# Side-chain swaps in a minibinder against phosphoribosylglycinamide formyltransferase

The target was phosphoribosylglycinamide formyltransferase from Gammaproteobacteria.

Target sequence: MKISFLASHGGSSARAIIDAIRTDKLDAEIGVLITNNRDSNILQWCLDNDIEVHHISAKTHRGEDNADEAIQTVLRDANTDLVVCSGYMKKIGPATLRVYPYKILNIHPALLPKFGGIGMYGDHVHRAVLDAGEKESGATVHYVTDNIDEGPIIKQQIIAVDVDDTIESLRNKVQSCEAELYLSALQDILKDE

Starting binder: QILGLPLTPEVIDDMKDLYEVYKMDDGEPSRNLRELLAVFIKEYKAKATPEELLKEIIKRFGQ

Here is the predicted structure of the unmutated complex.
Amino acid sequence: MKISFLASHGGSSARAIIDAIRTDKLDAEIGVLITNNRDSNILQWCLDNDIEVHHISAKTHRGEDNADEAIQTVLRDANTDLVVCSGYMKKIGPATLRVYPYKILNIHPALLPKFGGIGMYGDHVHRAVLDAGEKESGATVHYVTDNIDEGPIIKQQIIAVDVDDTIESLRNKVQSCEAELYLSALQDILKDE
Amino acid sequence: QILGLPLTPEVIDDMKDLYEVYKMDDGEPSRNLRELLAVFIKEYKAKATPEELLKEIIKRFGQ
Repeated sequence: MKISFLASHGGSSARAIIDAIRTDKLDAEIGVLITNNRDSNILQWCLDNDIEVHHISAKTHRGEDNADEAIQTVLRDANTDLVVCSGYMKKIGPATLRVYPYKILNIHPALLPKFGGIGMYGDHVHRAVLDAGEKESGATVHYVTDNIDEGPIIKQQIIAVDVDDTIESLRNKVQSCEAELYLSALQDILKDE
Repeated sequence: QILGLPLTPEVIDDMKDLYEVYKMDDGEPSRNLRELLAVFIKEYKAKATPEELLKEIIKRFGQ
């Protein structure tokens, strides 16, 4: 199984998964990484770590529809079987979704279906959790569909929300579990092949 | 203030977040960014289109 990645910034889960493949902790092959952000840390990390990386955005391809077609083409040309989103800030387009139905994964820093959807990104999620007085938060690995954060759930990790948690402390707690959760979800998917 | 927005710390912080999304898209007004701008406009009852709001955000944080 060949895994390719989409990332917009640091790509921390993508880097952890690539390291797991390279150390034989995950029985998969590395495809390509695609970023929409020329200035991303993940782009430089890929160059430094011998990962084939492509910069594809609405700017590089003169529109979002053209960028979507380019993403789909790059993924197919790499013989990609599964796509992993790691902090990817763009909605997956219809050309890519059509080729990879139930083959695109994302991780969201909440216990979906709560705290998902438009506007629920980054620290906005943790602020909403704290403002709601929730006693639990966590992360969710799910399939990507045309509805943001509404695809089938693969795996979740629950994290306790302490009374004295801040946005920063909750973010750090949730982020600390994300790579392991994603790896566990991928291992489950690989077993079912 | 062309948009009639009070520049509270909450409004400013949310405008900064939209600017960061804009930068992560290579400085392009993507469909995702337009949706987020529309959410902001509705929440704060801003007197602006998404395009006018984005222009003001770029003017304010684009240095």

All structures and outcomes here were computed, and none was confirmed by experiment.

## 1. P6->E/S30->D

Binder loop residues P6 and S30 had no assignable contacts, because the starting design could not be placed reliably on the target. Adding two acids left predicted binding about the same. The placement stayed uncertain, and the starting design remained the current lead.

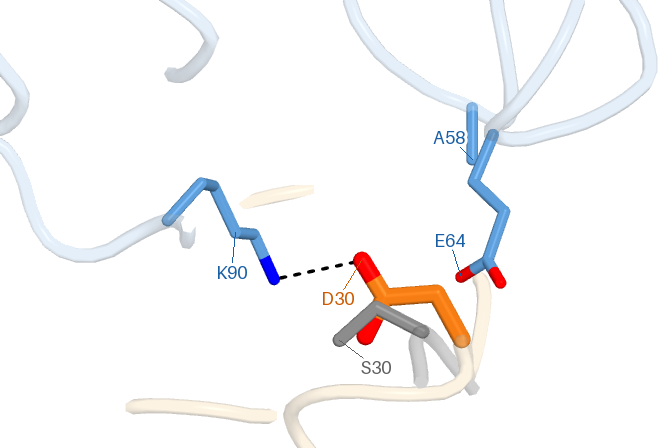
S30->D near target A58, E64 and K90, with the old side chain gray, the new one orange and target residues blue. Throughout, dashed lines are the polar contacts of just the one model drawn; the text follows the consensus of the predictions, so the two can differ.

## 2. S30->D/R31->E

The swap at S30 was paired with a charge reversal at R31, in the binder's second helix, which also lacked dependable contacts. The variant tied approximately with the current lead in silico and was not kept. D30 formed a salt bridge with target K90 but lay against the like-charged E64, to which E31 made a backbone hydrogen bond. Attraction and repulsion may have offset each other.

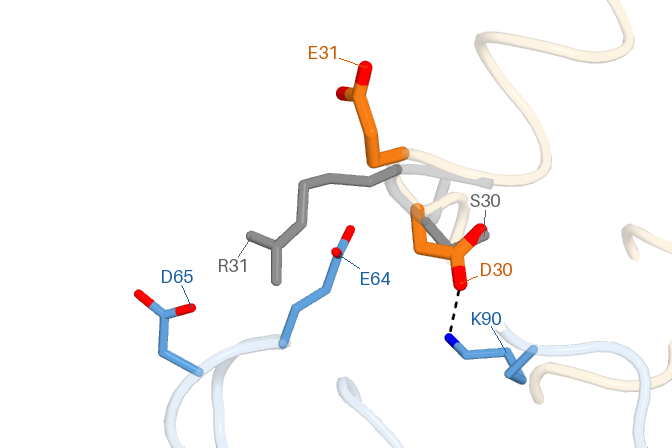
S30->D/R31->E with target E64, D65 and K90.

## 3. M24->L/D25->Q

Binder M24, in the first helix, and D25, in the following loop, had no established partners. Predicted binding was weaker, so the swaps were dropped. With neither design placed reliably, contacts could not explain the decline.

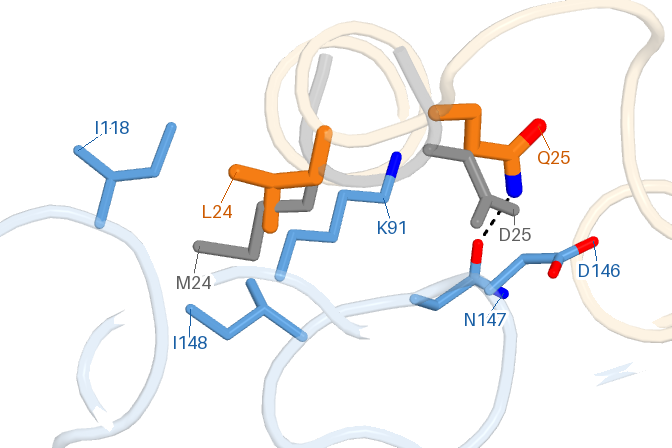
M24->L/D25->Q near target K91, I118 and I148, with the old binder laid onto the new pose.

## 4. V21->L/N32->Y

Binder V21 and N32, in the first and second helices respectively, likewise had no defined contacts. This variant outperformed the starting design in silico and became the current lead. L21 packed against target M89 and Y121, and Y32 against M89, K91, I118 and I148. The larger side chains probably anchored both helices on a mostly nonpolar patch, though their contributions could not be separated.

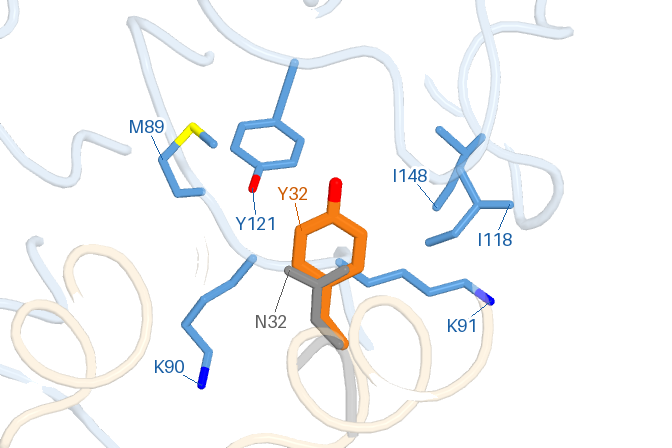
V21->L/N32->Y among target M89, K91, I118, Y121 and I148.

## 5. L36->N

Binder L36, in the second helix, rested on target I118 and Y121. With asparagine there, predicted binding was stronger, and the swap was carried forward. The new side chain still met Y121 and added a hydrogen bond to the backbone of target G119, while binder D25 gained packing against target N36. An amide likely suited this spot because it could pair with exposed backbone, as leucine's side chain could not.

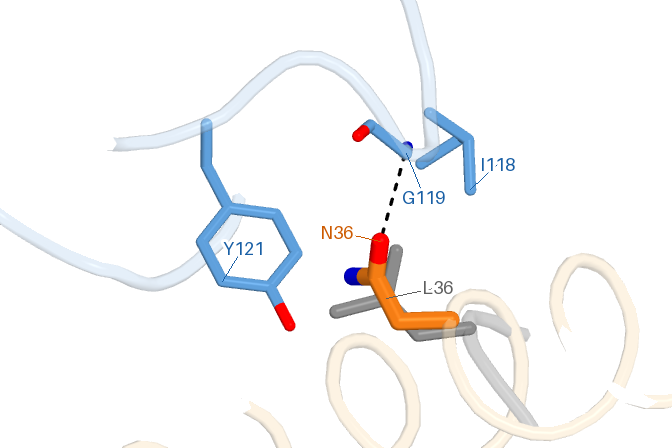
L36->N beside target I118, G119 and Y121.

## 6. D14->P/M24->I

In the binder's first helix, D14 touched target H124 and formed a salt bridge with R127. M24 lay against target H9 and M89, with a backbone hydrogen bond to target N36.

The pair was far inferior by the score and was discarded. Both positions kept their packing but lost their polar bonds. The bridge from binder E10 to R127 also disappeared, as did D25's packing on target N36. Proline may have distorted the helix, but neither swap was tested alone.

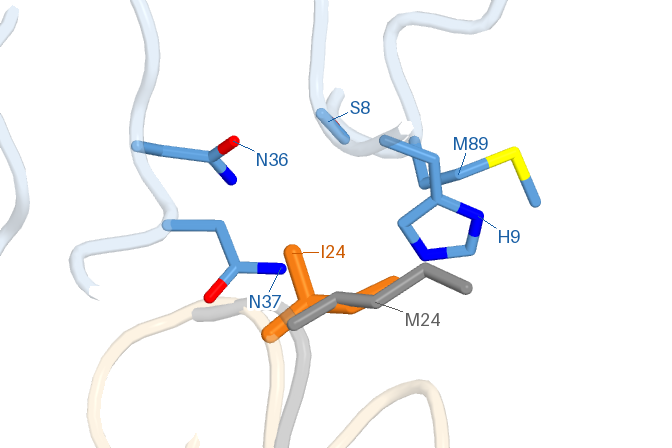
M24->I with target S8, H9, N36, N37 and M89.

## 7. D25->N

Binder D25 hydrogen-bonded to target N36 and formed a salt bridge with K90, close to the like-charged E64. Neutralizing it made predicted binding much weaker, and the current lead stood. The variant could no longer be placed with confidence, suggesting that this loop needed a negative charge near K90.

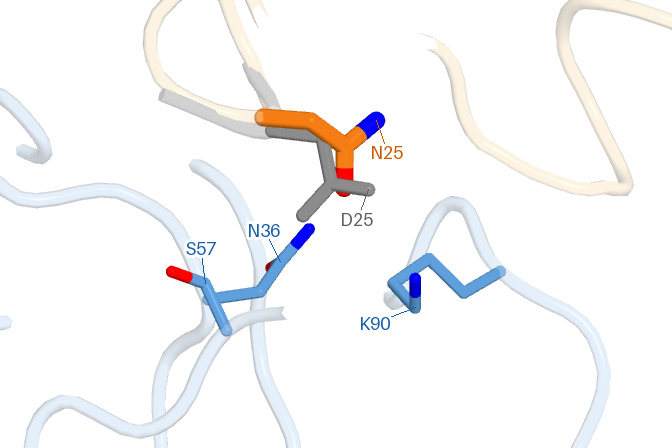
D25->N near target N36, S57 and K90, with the variant laid onto the earlier design's pose.

## 8. E10->A/D26->A

Binder E10, in the first helix, formed a salt bridge with target R127. D26, in the loop, hydrogen-bonded to target H55, S57 and the backbone of R38, and leaned on K59.

The double alanine variant underperformed badly in silico and was set aside. No reliable pose remained. Alanine could supply none of those side-chain bonds, although the loss could not be assigned to one position.

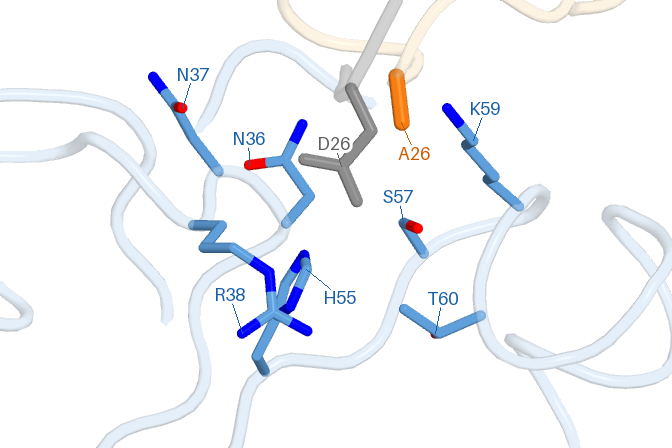
D26->A with target R38, H55, S57 and K59.

## 9. R31->E

Binder R31 formed salt bridges with target E64 and D65, and also met E64 through packing and a backbone hydrogen bond. The charge reversal proved superior by the score and joined the current lead. Of those contacts E31 kept only the backbone bond, and D25 lost its packing on target N36. The contacts therefore did not explain the gain.

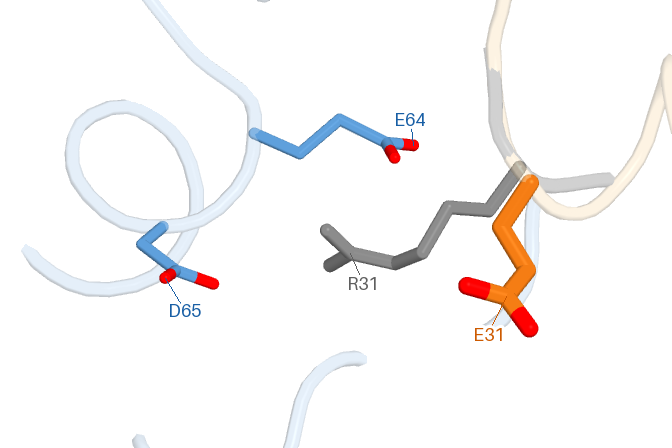
R31->E beside target E64 and D65.

## 10. D25->N/S30->D

Binder D25 still bonded to target N36 and bridged to K90 near E64, while S30 only grazed E64 and K90. Together the swaps gave stronger predicted binding, and both were retained.

N25 hydrogen-bonded to target N36, E64 and K90, and D30 took over the salt bridge with K90 despite its own closeness to E64. Binder D26 gained a backbone bond to target N36, and E31 traded its bond to E64 for packing on K91. D25->N had fared poorly alone, before E31 was present, so it probably worked here because another acid now paired with K90.

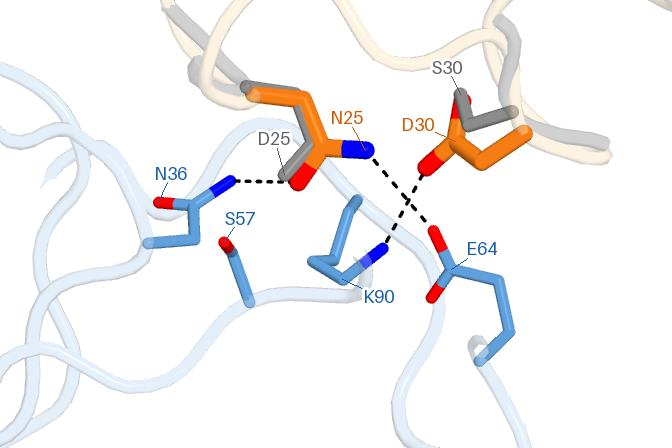
D25->N/S30->D with target N36, S57, E64 and K90.

## 11. N36->A

Binder N36 hydrogen-bonded to the backbone of target G119 and packed against Y121. Alanine underperformed in silico, so asparagine stayed. A36 merely brushed I118 and Y121, and binder D30 lost its packing on E64. As with leucine earlier, the missing bond to G119 was a likely cost.

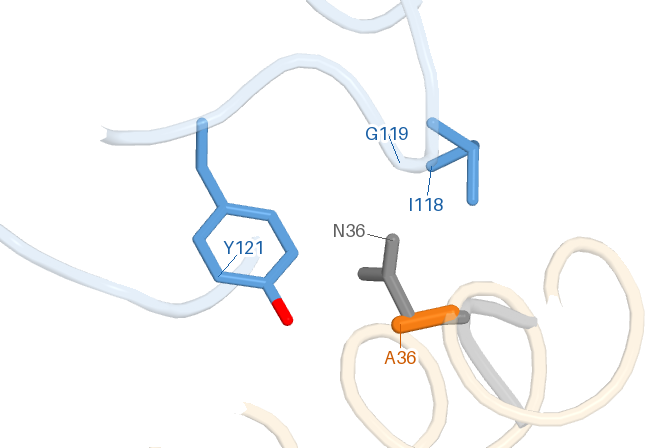
N36->A beside target I118, G119 and Y121.

## 12. N36->G

This swap removed the binder side chain that reached target G119 and Y121 altogether. Predicted binding was far weaker, and the variant was not kept. Its placement became uncertain. Besides giving up the hydrogen bond and packing, glycine may have loosened the second helix, which would fit its faring worse than alanine.

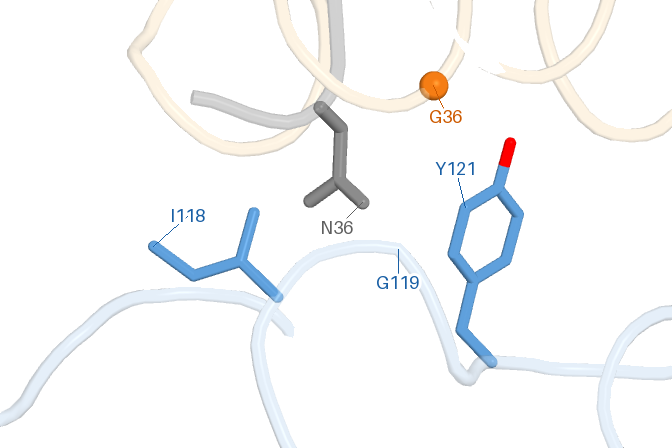
N36->G beside target I118, G119 and Y121.

## 13. M24->D/Y32->N

Binder M24 packed against target S8, H9 and M89 and made a backbone bond to target N36. Y32 lay among target M89, K90, K91, I118 and I148.

By the score the variant was greatly inferior, leaving the current lead unchanged. It had no dependable pose. The short polar replacements presumably could not cover the surface around M89, though the blame could not be divided between them.

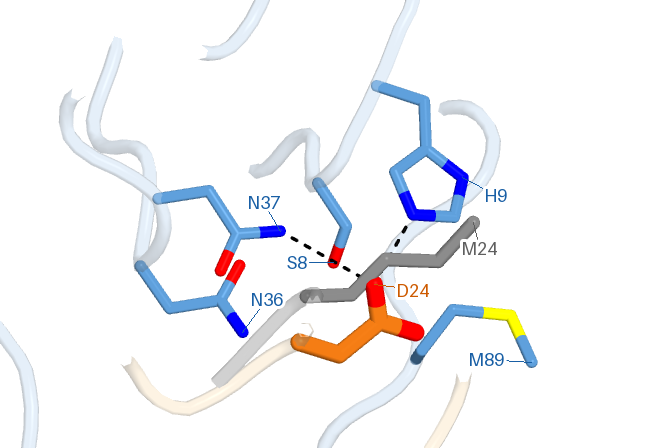
M24->D with target S8, H9, N36, N37 and M89.

## 14. Y32->E

Here only binder Y32 changed, exchanging the ring that spanned target M89, K90, K91, I118 and I148 for an acid. Predicted binding fell to a much weaker level, and tyrosine was retained.

E32 formed a salt bridge with K90, packed on K91 and bonded to its backbone, but left M89, I118 and I148. Binder M24 also lost M89, and N25 lost its bonds to E64 and K90. The new polar contacts apparently could not replace the ring's broad packing.

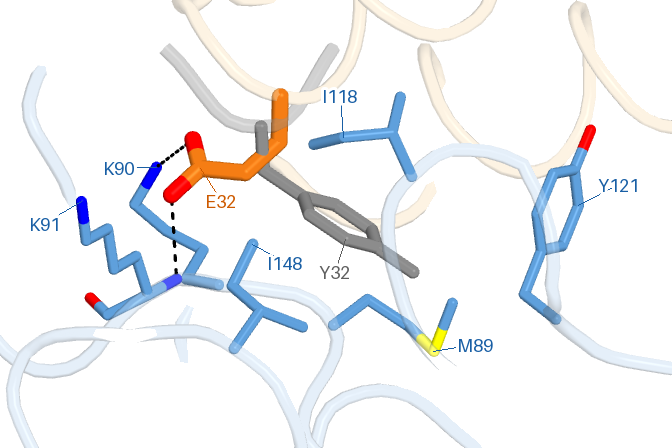
Y32->E among target M89, K90, K91, I118 and I148.

## 15. L21->I/M24->V

In the first helix, binder L21 rested on target M89 and Y121, and M24 on S8, H9 and M89. The two beta-branched replacements underperformed the current lead in silico and were dropped.

Both kept those partners, and V24 also reached target N37. However, binder N25 lost its bond to K90, and D26 its backbone bond to target N36. The altered shapes may have nudged the adjoining loop out of position.

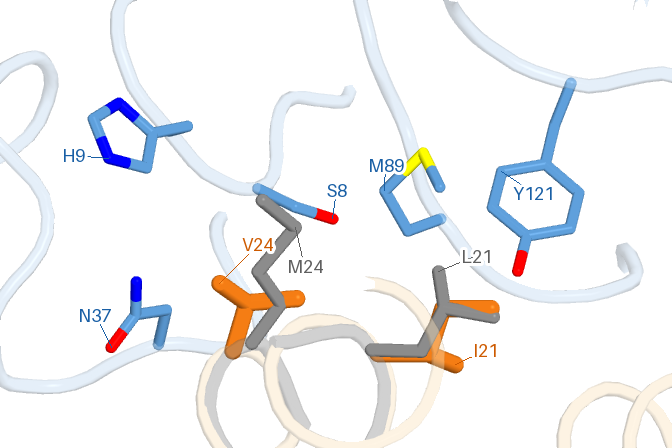
L21->I/M24->V with target S8, H9, N37, M89 and Y121.

## 16. L18->V/L21->F

Binder L18, also in the first helix, only skimmed target Y121, while L21 packed against M89 and Y121. This variant was markedly inferior by the score and was not adopted.

V18 and F21 had the same partners as before, but the N25 and D26 bonds lost in the previous variant were again missing, as was E31's packing on target K91. The bulkier ring may have displaced the binder, although an effect of V18 could not be excluded.

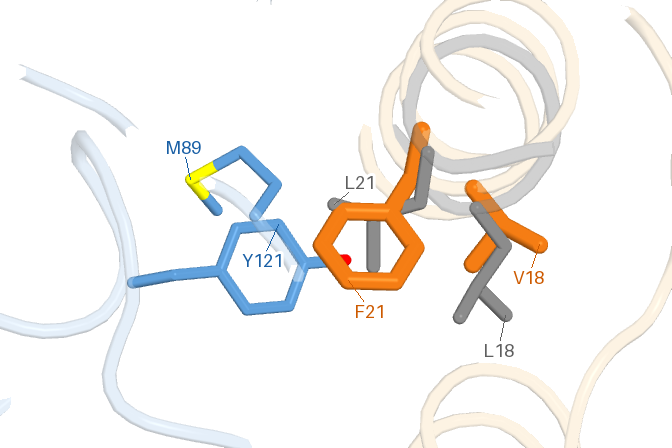
L18->V/L21->F beside target M89 and Y121.

## What the target wanted from a binder

The best design was variant 10, carrying V21->L/D25->N/S30->D/R31->E/N32->Y/L36->N. It far outperformed the starting design in silico and had a confidently predicted interface.

Final binder: QILGLPLTPEVIDDMKDLYELYKMNDGEPDEYLRENLAVFIKEYKAKATPEELLKEIIKRFGQ

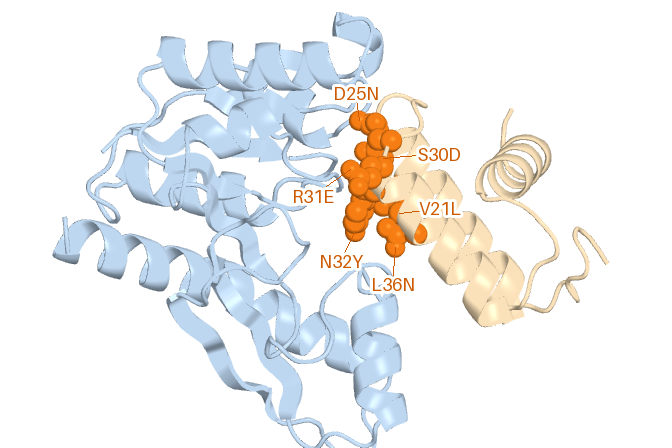
The final complex, with the target pale blue, the binder pale orange and the side chains that differ from the start as orange spheres.

The predictions favored a nonpolar center, with binder L21, M24 and the aromatic Y32 gathered around target M89 and reaching Y121, H9, I118 and I148. Beside it they favored an amide at binder position 36, bonded to the backbone of target G119.

In the loop, they favored an acid facing target K90, best supplied by D30 alongside a neutral N25, while D26 bonded to target N36, R38, H55 and S57. Glutamate was preferred to arginine at binder position 31 and ultimately formed a salt bridge with target K91. Binder E35 also paired with K91, and D14 with R127, though neither was tested alone.

The predictions argued against an acid replacing Y32, alanine or glycine at binder position 36, and leaving K90 without an acidic partner. Less certainly, since these swaps came in pairs, they disfavored proline in the first helix, stripping the acids from positions 10 and 26, and reshaping L21 or M24.